A binder for this winged helix DNA-binding domain-containing protein from Actinomycetes has to cover a chemically mixed, largely helical surface. Leucine, valine and alanine side chains lie beside serines, glutamines and a histidine, so the problem is to bury the greasy groups without leaving the polar ones short of hydrogen-bond partners.

Target sequence: MTAPRFDELIHAPTRLSLVSLLAASDWADFRYLREQLAMSDSALSKQLSTLEQAGYVEVRKSFVGKRPRTSVRLGRAGRHAFDGHVAALQEIVARAGGSLRS

Starting design, a 94-residue minibinder: SLKEFIEEFIKEIEERQKKIVKETFEKGMSPREVFRKFLKSFKEFSKEAKELAKKYKKEGHEEVEEILLIIVQYVFIEGFLEVQKDVKKREKSQ

A model of the two together, with the target as the first chain:
Amino acid sequence: MTAPRFDELIHAPTRLSLVSLLAASDWADFRYLREQLAMSDSALSKQLSTLEQAGYVEVRKSFVGKRPRTSVRLGRAGRHAFDGHVAALQEIVARAGGSLRS
Amino acid sequence: SLKEFIEEFIKEIEERQKKIVKETFEKGMSPREVFRKFLKSFKEFSKEAKELAKKYKKEGHEEVEEILLIIVQYVFIEGFLEVQKDVKKREKSQ
Repeated sequence: MTAPRFDELIHAPTRLSLVSLLAASDWADFRYLREQLAMSDSALSKQLSTLEQAGYVEVRKSFVGKRPRTSVRLGRAGRHAFDGHVAALQEIVARAGGSLRS
Repeated sequence: SLKEFIEEFIKEIEERQKKIVKETFEKGMSPREVFRKFLKSFKEFSKEAKELAKKYKKEGHEEVEEILLIIVQYVFIEGFLEVQKDVKKREKSQ
């Protein structure tokens, strides 16, 4: 169990959705993420850059034939931060609805 | 009371999420369909949370909106991850 730690970067609604999708994936293609999140190329690139600068995601560039291909995954630090954030949310929800033992 | 309201909100959102989870299994939804359904629900529940919080904001309880949004966020994540785990279990089981 990861200790609860509320993460403001992940808490942002768009980044929460993106990180949740990455958490359920291994390597996810940029096009797949864009389609699933209904985002423009530039908006998704900005969100991934923010997460990459925080050290939360890994970006891999390769080619399928002559076409560039970008893949993304949650890195080790990003996974830890996500788990801590989820634990923090669980704790807040339990407190708001009463104790865990209630 | 505010506590009872929050408890009822949690119960309502959890029950609606359980129905979504059950539907994904019954219809054999693809991973893409599952995520889009949960994302749509997340956005809808968030709008509802903001609307419900307005009366408490007027009464000086500005923290209620954030609490309700956190509940929605938590239920979204837990429901989505639950379905992903069960997809893997189905692939292993007979």

All complexes here are modeled, and the binding outcomes are predictions drawn from them, not measurements. At the start, binder helix 3 supplies most of the interface, while helix 2 sits by target Tyr32 to Leu37 and helix 1 by target Val93 to Gly97. Each mutant is made from and compared with the best design so far, and its changes are kept only where stated.

## Mutant 1: P31H/I77S

Binder Pro31 in helix 2 has no steady target contact, while Ile77 in helix 3 rests against target Leu16 and Val86. Here's the takeaway for P31H/I77S: predicted binding deteriorates sharply. His31 only grazes the target, Ser77 holds no contact, and binder Leu81 loses target Phe82. A small polar side chain probably leaves this hydrophobic patch uncovered, though P31H may share the blame.

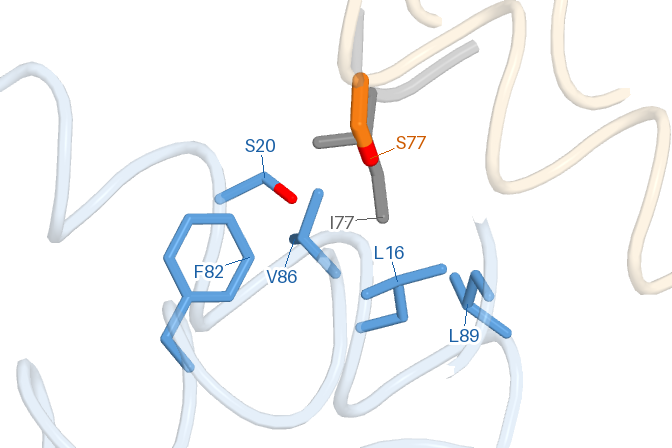
I77S near target Leu16, Phe82 and Val86, with the old side chain gray, the new one orange and target residues blue. Dashes in these pictures mark polar contacts in a single prediction; the text goes by what most predictions agree on, which may be fewer bonds.

## Mutant 2: I71L/F76Y

In binder helix 3, Ile71 sits on target Val93 and Phe76 brushes target Ser20. Binding after I71L/F76Y is predicted to be much weaker. Tyr76 settles against Ser20, but Leu71 nearly leaves Val93, and helix 2 loses contacts with target Glu35 and Leu37. The pair may disturb how the helices sit together.

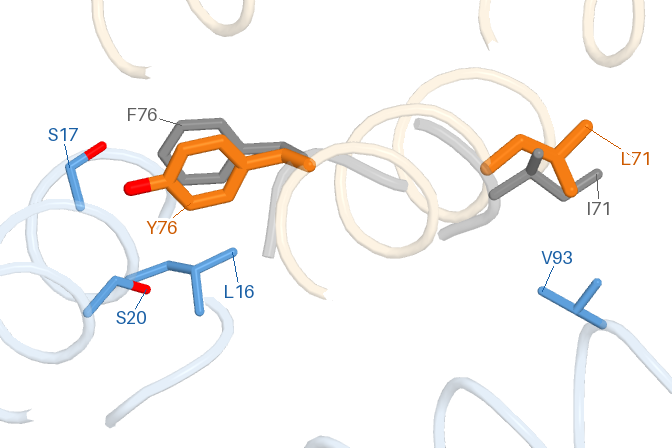
F76Y and I71L with target Leu16, Ser17, Ser20 and Val93.

## Mutant 3: I10Y/R32H

Binder Ile10 in helix 1 meets target Val93, and Arg32 in helix 2 lies against target Tyr32. Our model estimates that I10Y/R32H diminishes binding. Both new rings keep those partners, while binder Leu81 loses target Phe82. Contacts at the changed positions do not explain the decline.

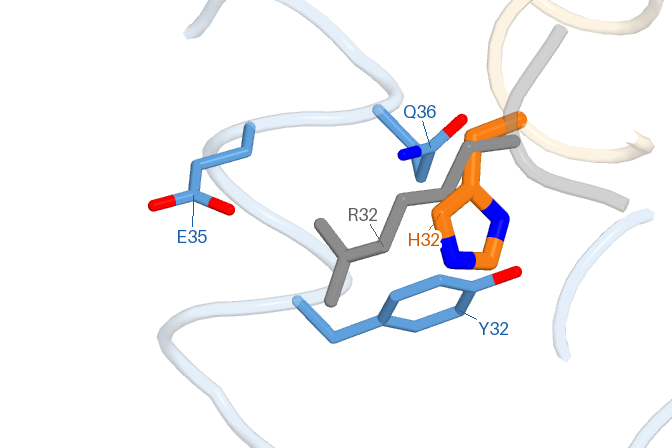
R32H beside target Tyr32, Glu35 and Gln36.

## Mutant 4: F42Y/E66L

Binder Phe42 in helix 2 skims target Pro13 and Ser17, and Glu66 in helix 3 just reaches target His11. The takeaway for F42Y/E66L is that modeled binding deteriorates. Tyr42 gains target Leu16, and Leu66 stays marginal. Burying a hydroxyl or removing a carboxylate near histidine may cost more than the added contact returns.

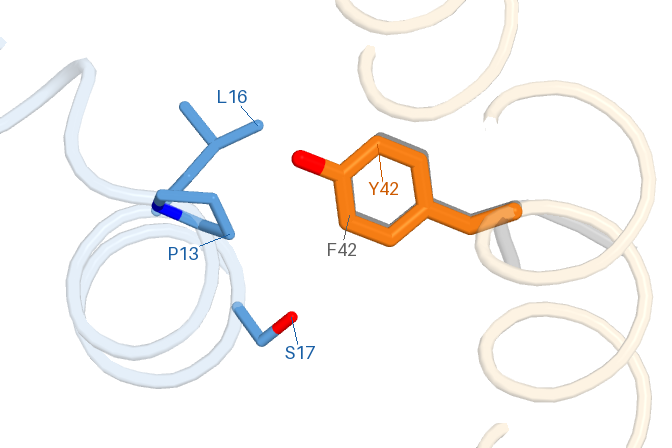
F42Y with target Pro13, Leu16 and Ser17.

## Mutant 5: I77V/F80Y

In binder helix 3, Ile77 contacts target Leu16 and Val86, and Phe80 covers target Ser20 and Ala24. Predicted binding after I77V/F80Y is stronger, and both changes are kept. Val77 adds target Phe82, Tyr80 retains the old ring's partners, and binder Phe76 closes onto target Ser17 and Ser20. Valine, smaller but still hydrophobic, may let the helix seat more snugly.

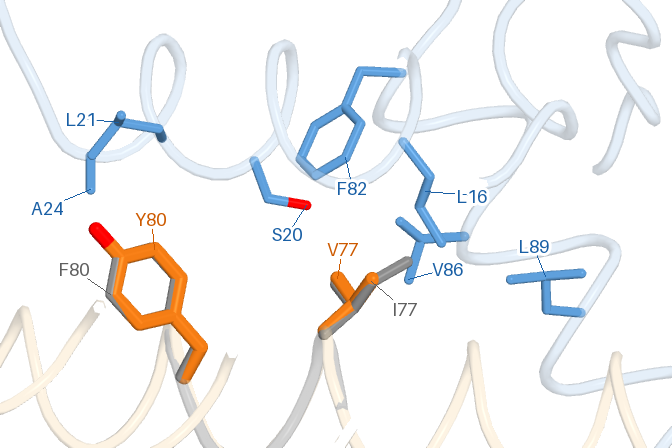
I77V and F80Y facing target Leu16, Ser20, Ala24, Phe82 and Val86.

## Mutant 6: R32K/R36K

Binder Arg32 and Arg36 in helix 2 both lean on target Gln36, and Arg32 also meets target Tyr32. Our model estimates that R32K/R36K leaves binding about unchanged. Both lysines keep Gln36, although the Tyr32 contact goes. A long, positively charged side chain seems to suffice here.

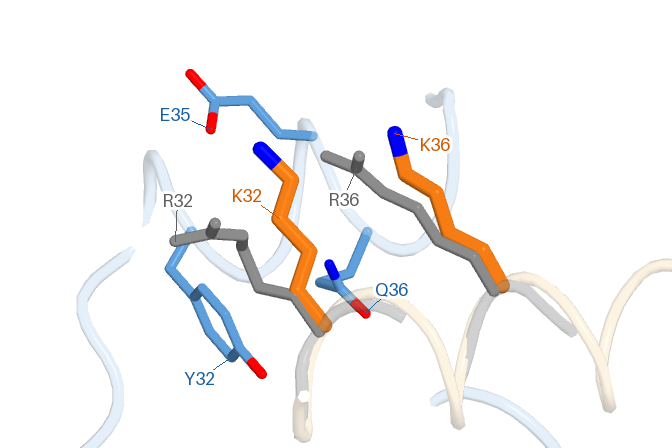
R32K and R36K near target Tyr32, Glu35 and Gln36.

## Mutant 7: I10V/L39R

Binder Ile10 contacts target Val93, and Leu39 in helix 2 lightly touches target Ser17, Gln36 and Leu37. Here's the takeaway for I10V/L39R: computed binding deteriorates greatly. Val10 loses Val93, and binder Phe76 loses target Ser17. Arg39 hydrogen-bonds to the target Leu37 backbone, which apparently cannot offset the lost packing or the cost of confining a charge.

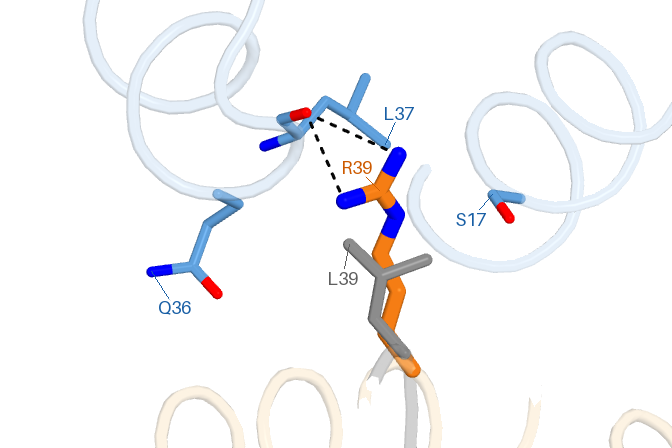
L39R with target Ser17, Gln36 and Leu37.

## Mutant 8: L39I/K88I

Binder Leu39 grazes target Ser17, Gln36 and Leu37, while Lys88 in helix 3 hydrogen-bonds to the target Ala24 backbone. Binding after L39I/K88I is expected to be weaker. Ile39 brushes only Ser17, and the Ile88 side chain cannot donate a hydrogen bond. Either loss could be responsible.

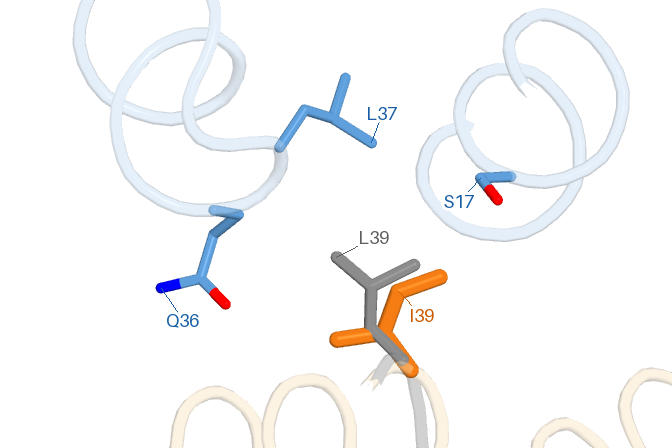
L39I near target Ser17, Gln36 and Leu37.

## Mutant 9: S1M/V77I

Binder Ser1 has no stable target contact, whereas Val77 nestles among target Leu16, Phe82 and Val86. Our model estimates that S1M/V77I diminishes binding. Ile77 keeps the same partners, but binder Phe76 loses target Ser17. Since Met1 also stays off the target, isoleucine's extra bulk is the likelier cause, suggesting that valine contributes to the gain in mutant 5.

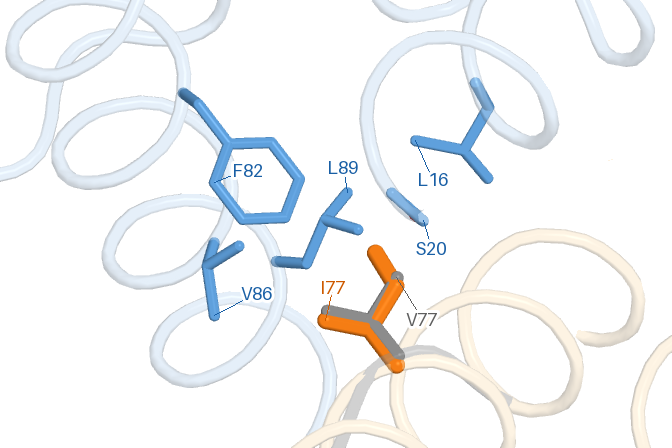
V77I among target Leu16, Phe82 and Val86.

## Mutant 10: L39P/Y80E

Binder Leu39 lies at the edge of target Ser17, Gln36 and Leu37, and Tyr80 covers target Ser20 and Ala24. Predicted binding after L39P/Y80E is far weaker. The binder cannot be placed reliably, so its contacts are unknown. Proline may disrupt helix 2, and glutamate is probably a poor substitute for a ring lying over alanine.

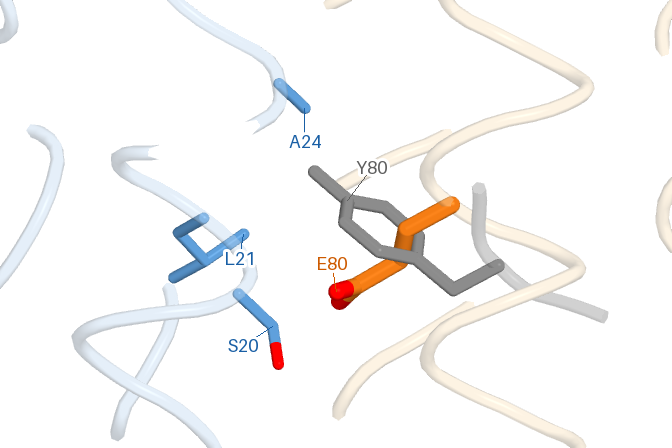
Y80E with target Ser20, Leu21 and Ala24.

## Mutant 11: I70V/Y74S

In binder helix 3, Ile70 meets target His11, Leu89 and Ile92, and Tyr74 spans target Leu89, Gln90 and Val93. The takeaway for I70V/Y74S is that predicted binding deteriorates. Val70 drops His11 and Ser74 retains only Leu89, although binder Glu78 picks up Gln90. The smaller side chains likely bury too little of this hydrophobic stretch.

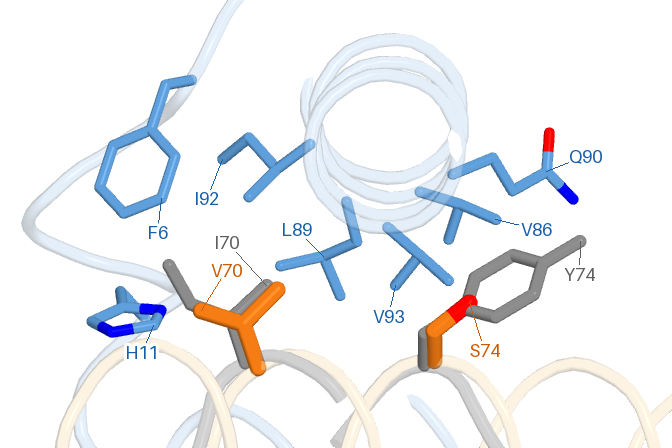
I70V and Y74S with target His11, Leu89, Gln90, Ile92 and Val93.

## Mutant 12: F35P/L81F

Binder Phe35 in helix 2 sits against target Leu21, Gln36 and Leu37, and Leu81 in helix 3 against target Phe82. Modeled binding after F35P/L81F is about the same. Pro35 keeps Leu21 and Gln36, while Phe81 adds target Ser20, Ala23 and Ala24. Gains and losses may cancel, and proline may be easier to accommodate this early in a helix.

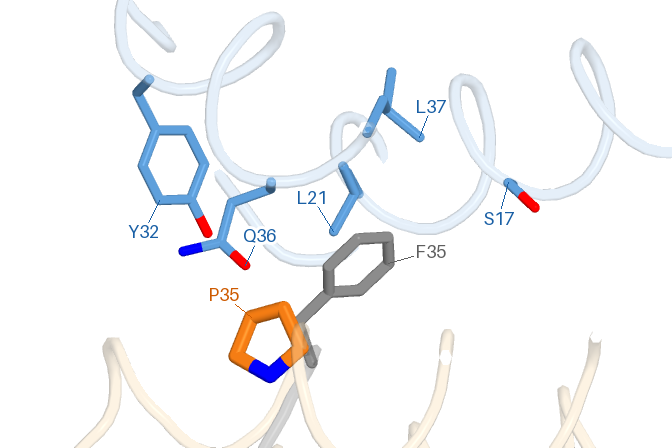
F35P beside target Leu21, Gln36 and Leu37.

## Mutant 13: L69K/G79Y

Neither Leu69 nor Gly79, both in binder helix 3, makes a lasting target contact. Our model estimates that L69K/G79Y boosts binding, and both changes are kept. The new residues also stay off the target. Elsewhere, binder Arg32 gains a backbone hydrogen bond to target Gln36, and binder Phe76 loses target Ser17. Direct contacts do not explain the gain, though replacing a flexible glycine may steady the helix.

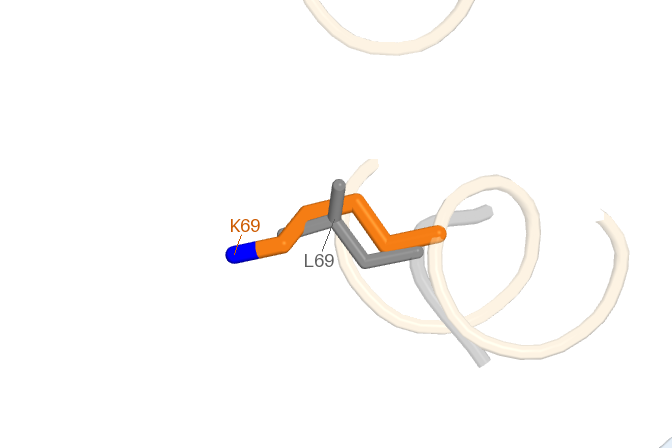
L69K, with no target residue close enough to be drawn.

## Mutant 14: L39I/E78F

Binder Leu39 brushes target Ser17, Gln36 and Leu37, and Glu78 in helix 3 skims target Val86. Here's the takeaway for L39I/E78F: expected binding deteriorates. Ile39 again reaches only Ser17, Phe78 finds no steady partner, and binder Arg32 loses target Tyr32. A second decline with L39I hints that its branching fits poorly, but it is never tested alone.

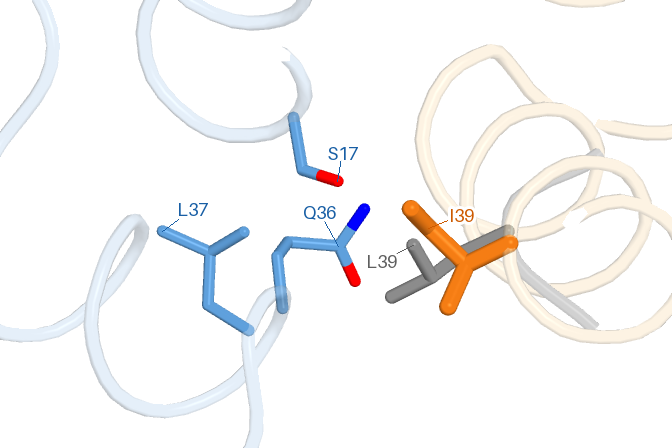
L39I alongside target Ser17, Gln36 and Leu37.

## Mutant 15: F35Y/I71T

Binder Phe35 contacts target Leu21, Gln36 and Leu37, and Ile71 rests on target Val93. Binding after F35Y/I71T is predicted to be much weaker. Tyr35 adds a hydrogen bond to the target Ser17 backbone, but binder Arg32 and Arg36 lose theirs to target Gln36, and Thr71 hardly reaches Val93. The added hydroxyl may shift helix 2, while threonine gives up hydrophobic contact.

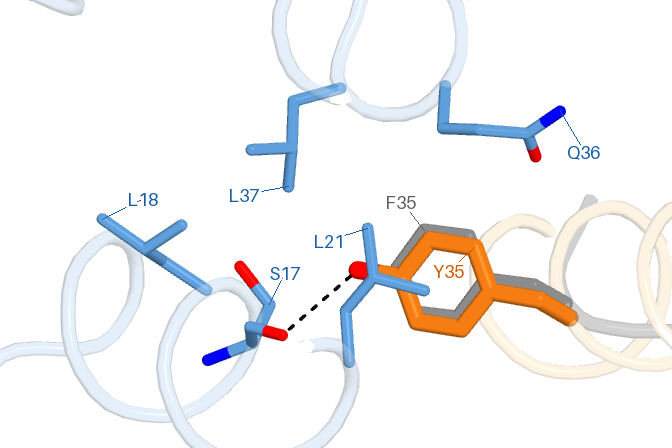
F35Y with target Ser17, Leu21, Gln36 and Leu37.

## Mutant 16: E7M/Y74F

Binder Glu7 in helix 1 grazes target Gly97 and Arg101, and Tyr74 lies across target Val86, Leu89, Gln90 and Val93. Our model estimates that E7M/Y74F makes little difference to binding. Met7 settles on Gly97, and Phe74 trades Val86 for target Leu100 and Arg101. The ring at position 74 seems to matter more than its hydroxyl.

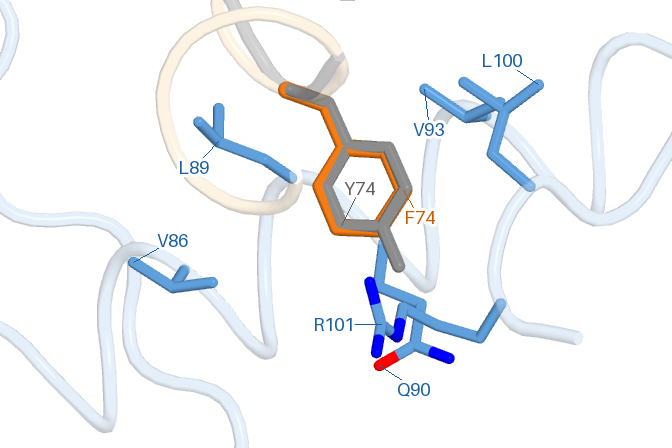
Y74F with target Val86, Leu89, Gln90, Val93, Leu100 and Arg101.

## Mutant 17: F42L/Y74P

Binder Phe42 lightly touches target Leu16 and Ser17, while Tyr74 covers target Val86, Leu89, Gln90 and Val93. The takeaway for F42L/Y74P is that predicted binding deteriorates severely. No trustworthy arrangement of the complex emerges. Proline removes a broad contact surface and probably kinks helix 3, though F42L may contribute.

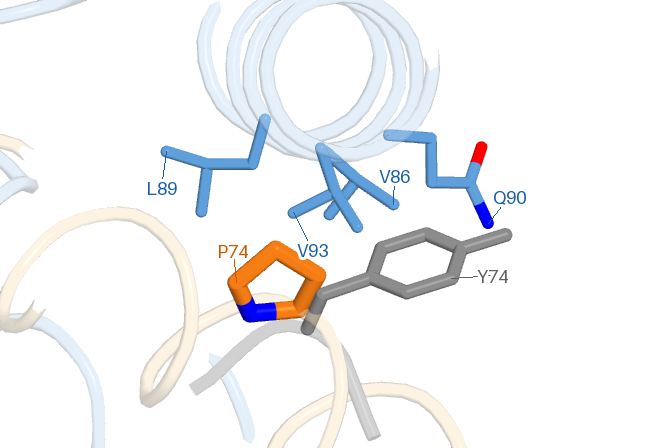
Y74P opposite target Val86, Leu89, Gln90 and Val93.

## Mutant 18: F35Y/R36Y

Binder Phe35 meets target Leu21, Gln36 and Leu37, and Arg36 hydrogen-bonds to the backbone of target Glu35 and Gln36. Computed binding after F35Y/R36Y is far weaker. Tyr35 again bonds to the target Ser17 backbone, but Tyr36 merely brushes Gln36, and binder Arg32 loses its bond there. As in mutant 15, the new hydrogen bond seems a poor exchange for those lost.

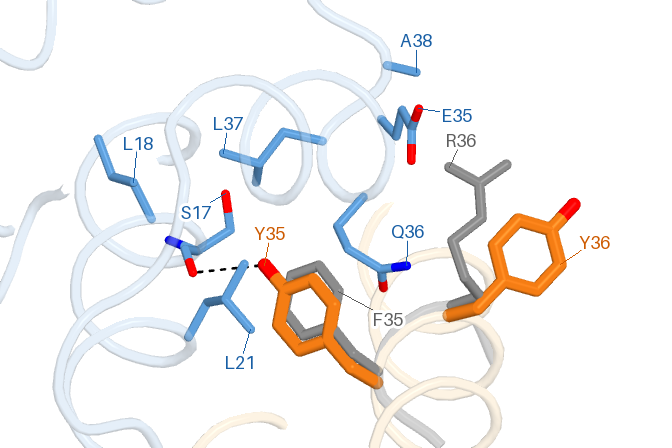
F35Y and R36Y with target Ser17, Leu21, Glu35, Gln36 and Leu37.

## What the predictions favor

The best design overall is mutant 13, which carries L69K/I77V/G79Y/F80Y. It is predicted to bind far better than the start, with a confidently modeled interface.

Final sequence: SLKEFIEEFIKEIEERQKKIVKETFEKGMSPREVFRKFLKSFKEFSKEAKELAKKYKKEGHEEVEEILKIIVQYVFVEYYLEVQKDVKKREKSQ

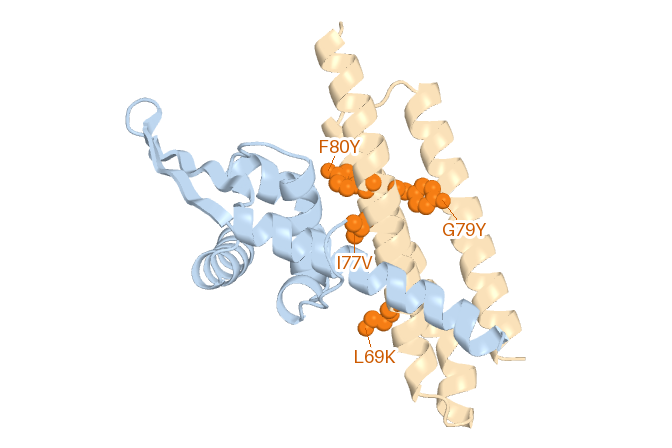
The whole final complex, with the target pale blue, the binder pale orange and side chains that differ from the start as orange spheres.

The predictions favor a well-fitted hydrophobic face on binder helix 3. Ile70, Ile71 and an aromatic ring at 74 cover the target around Leu89 and Val93, a compact valine at 77 fits among target Leu16, Phe82 and Val86, and a ring at 80 covers target Ser20 and Ala24. Polar residues flank this face, with binder Glu66 and Gln73 bonding to target His11 and Lys88 to the target Ala24 backbone. On helix 2, they favor keeping Leu39 and long, positive side chains at 32 and 36, with Phe35 against target Leu21. Away from the interface, binder Lys69 and Tyr79 are favored as a pair.

Because every change is tested with a partner, individual warnings are tentative. The predictions argue against serine at binder positions 74 or 77, proline at 39 or 74, glutamate at 80, tyrosine at 35, and replacements for Ile71 that loosen its contact with target Val93.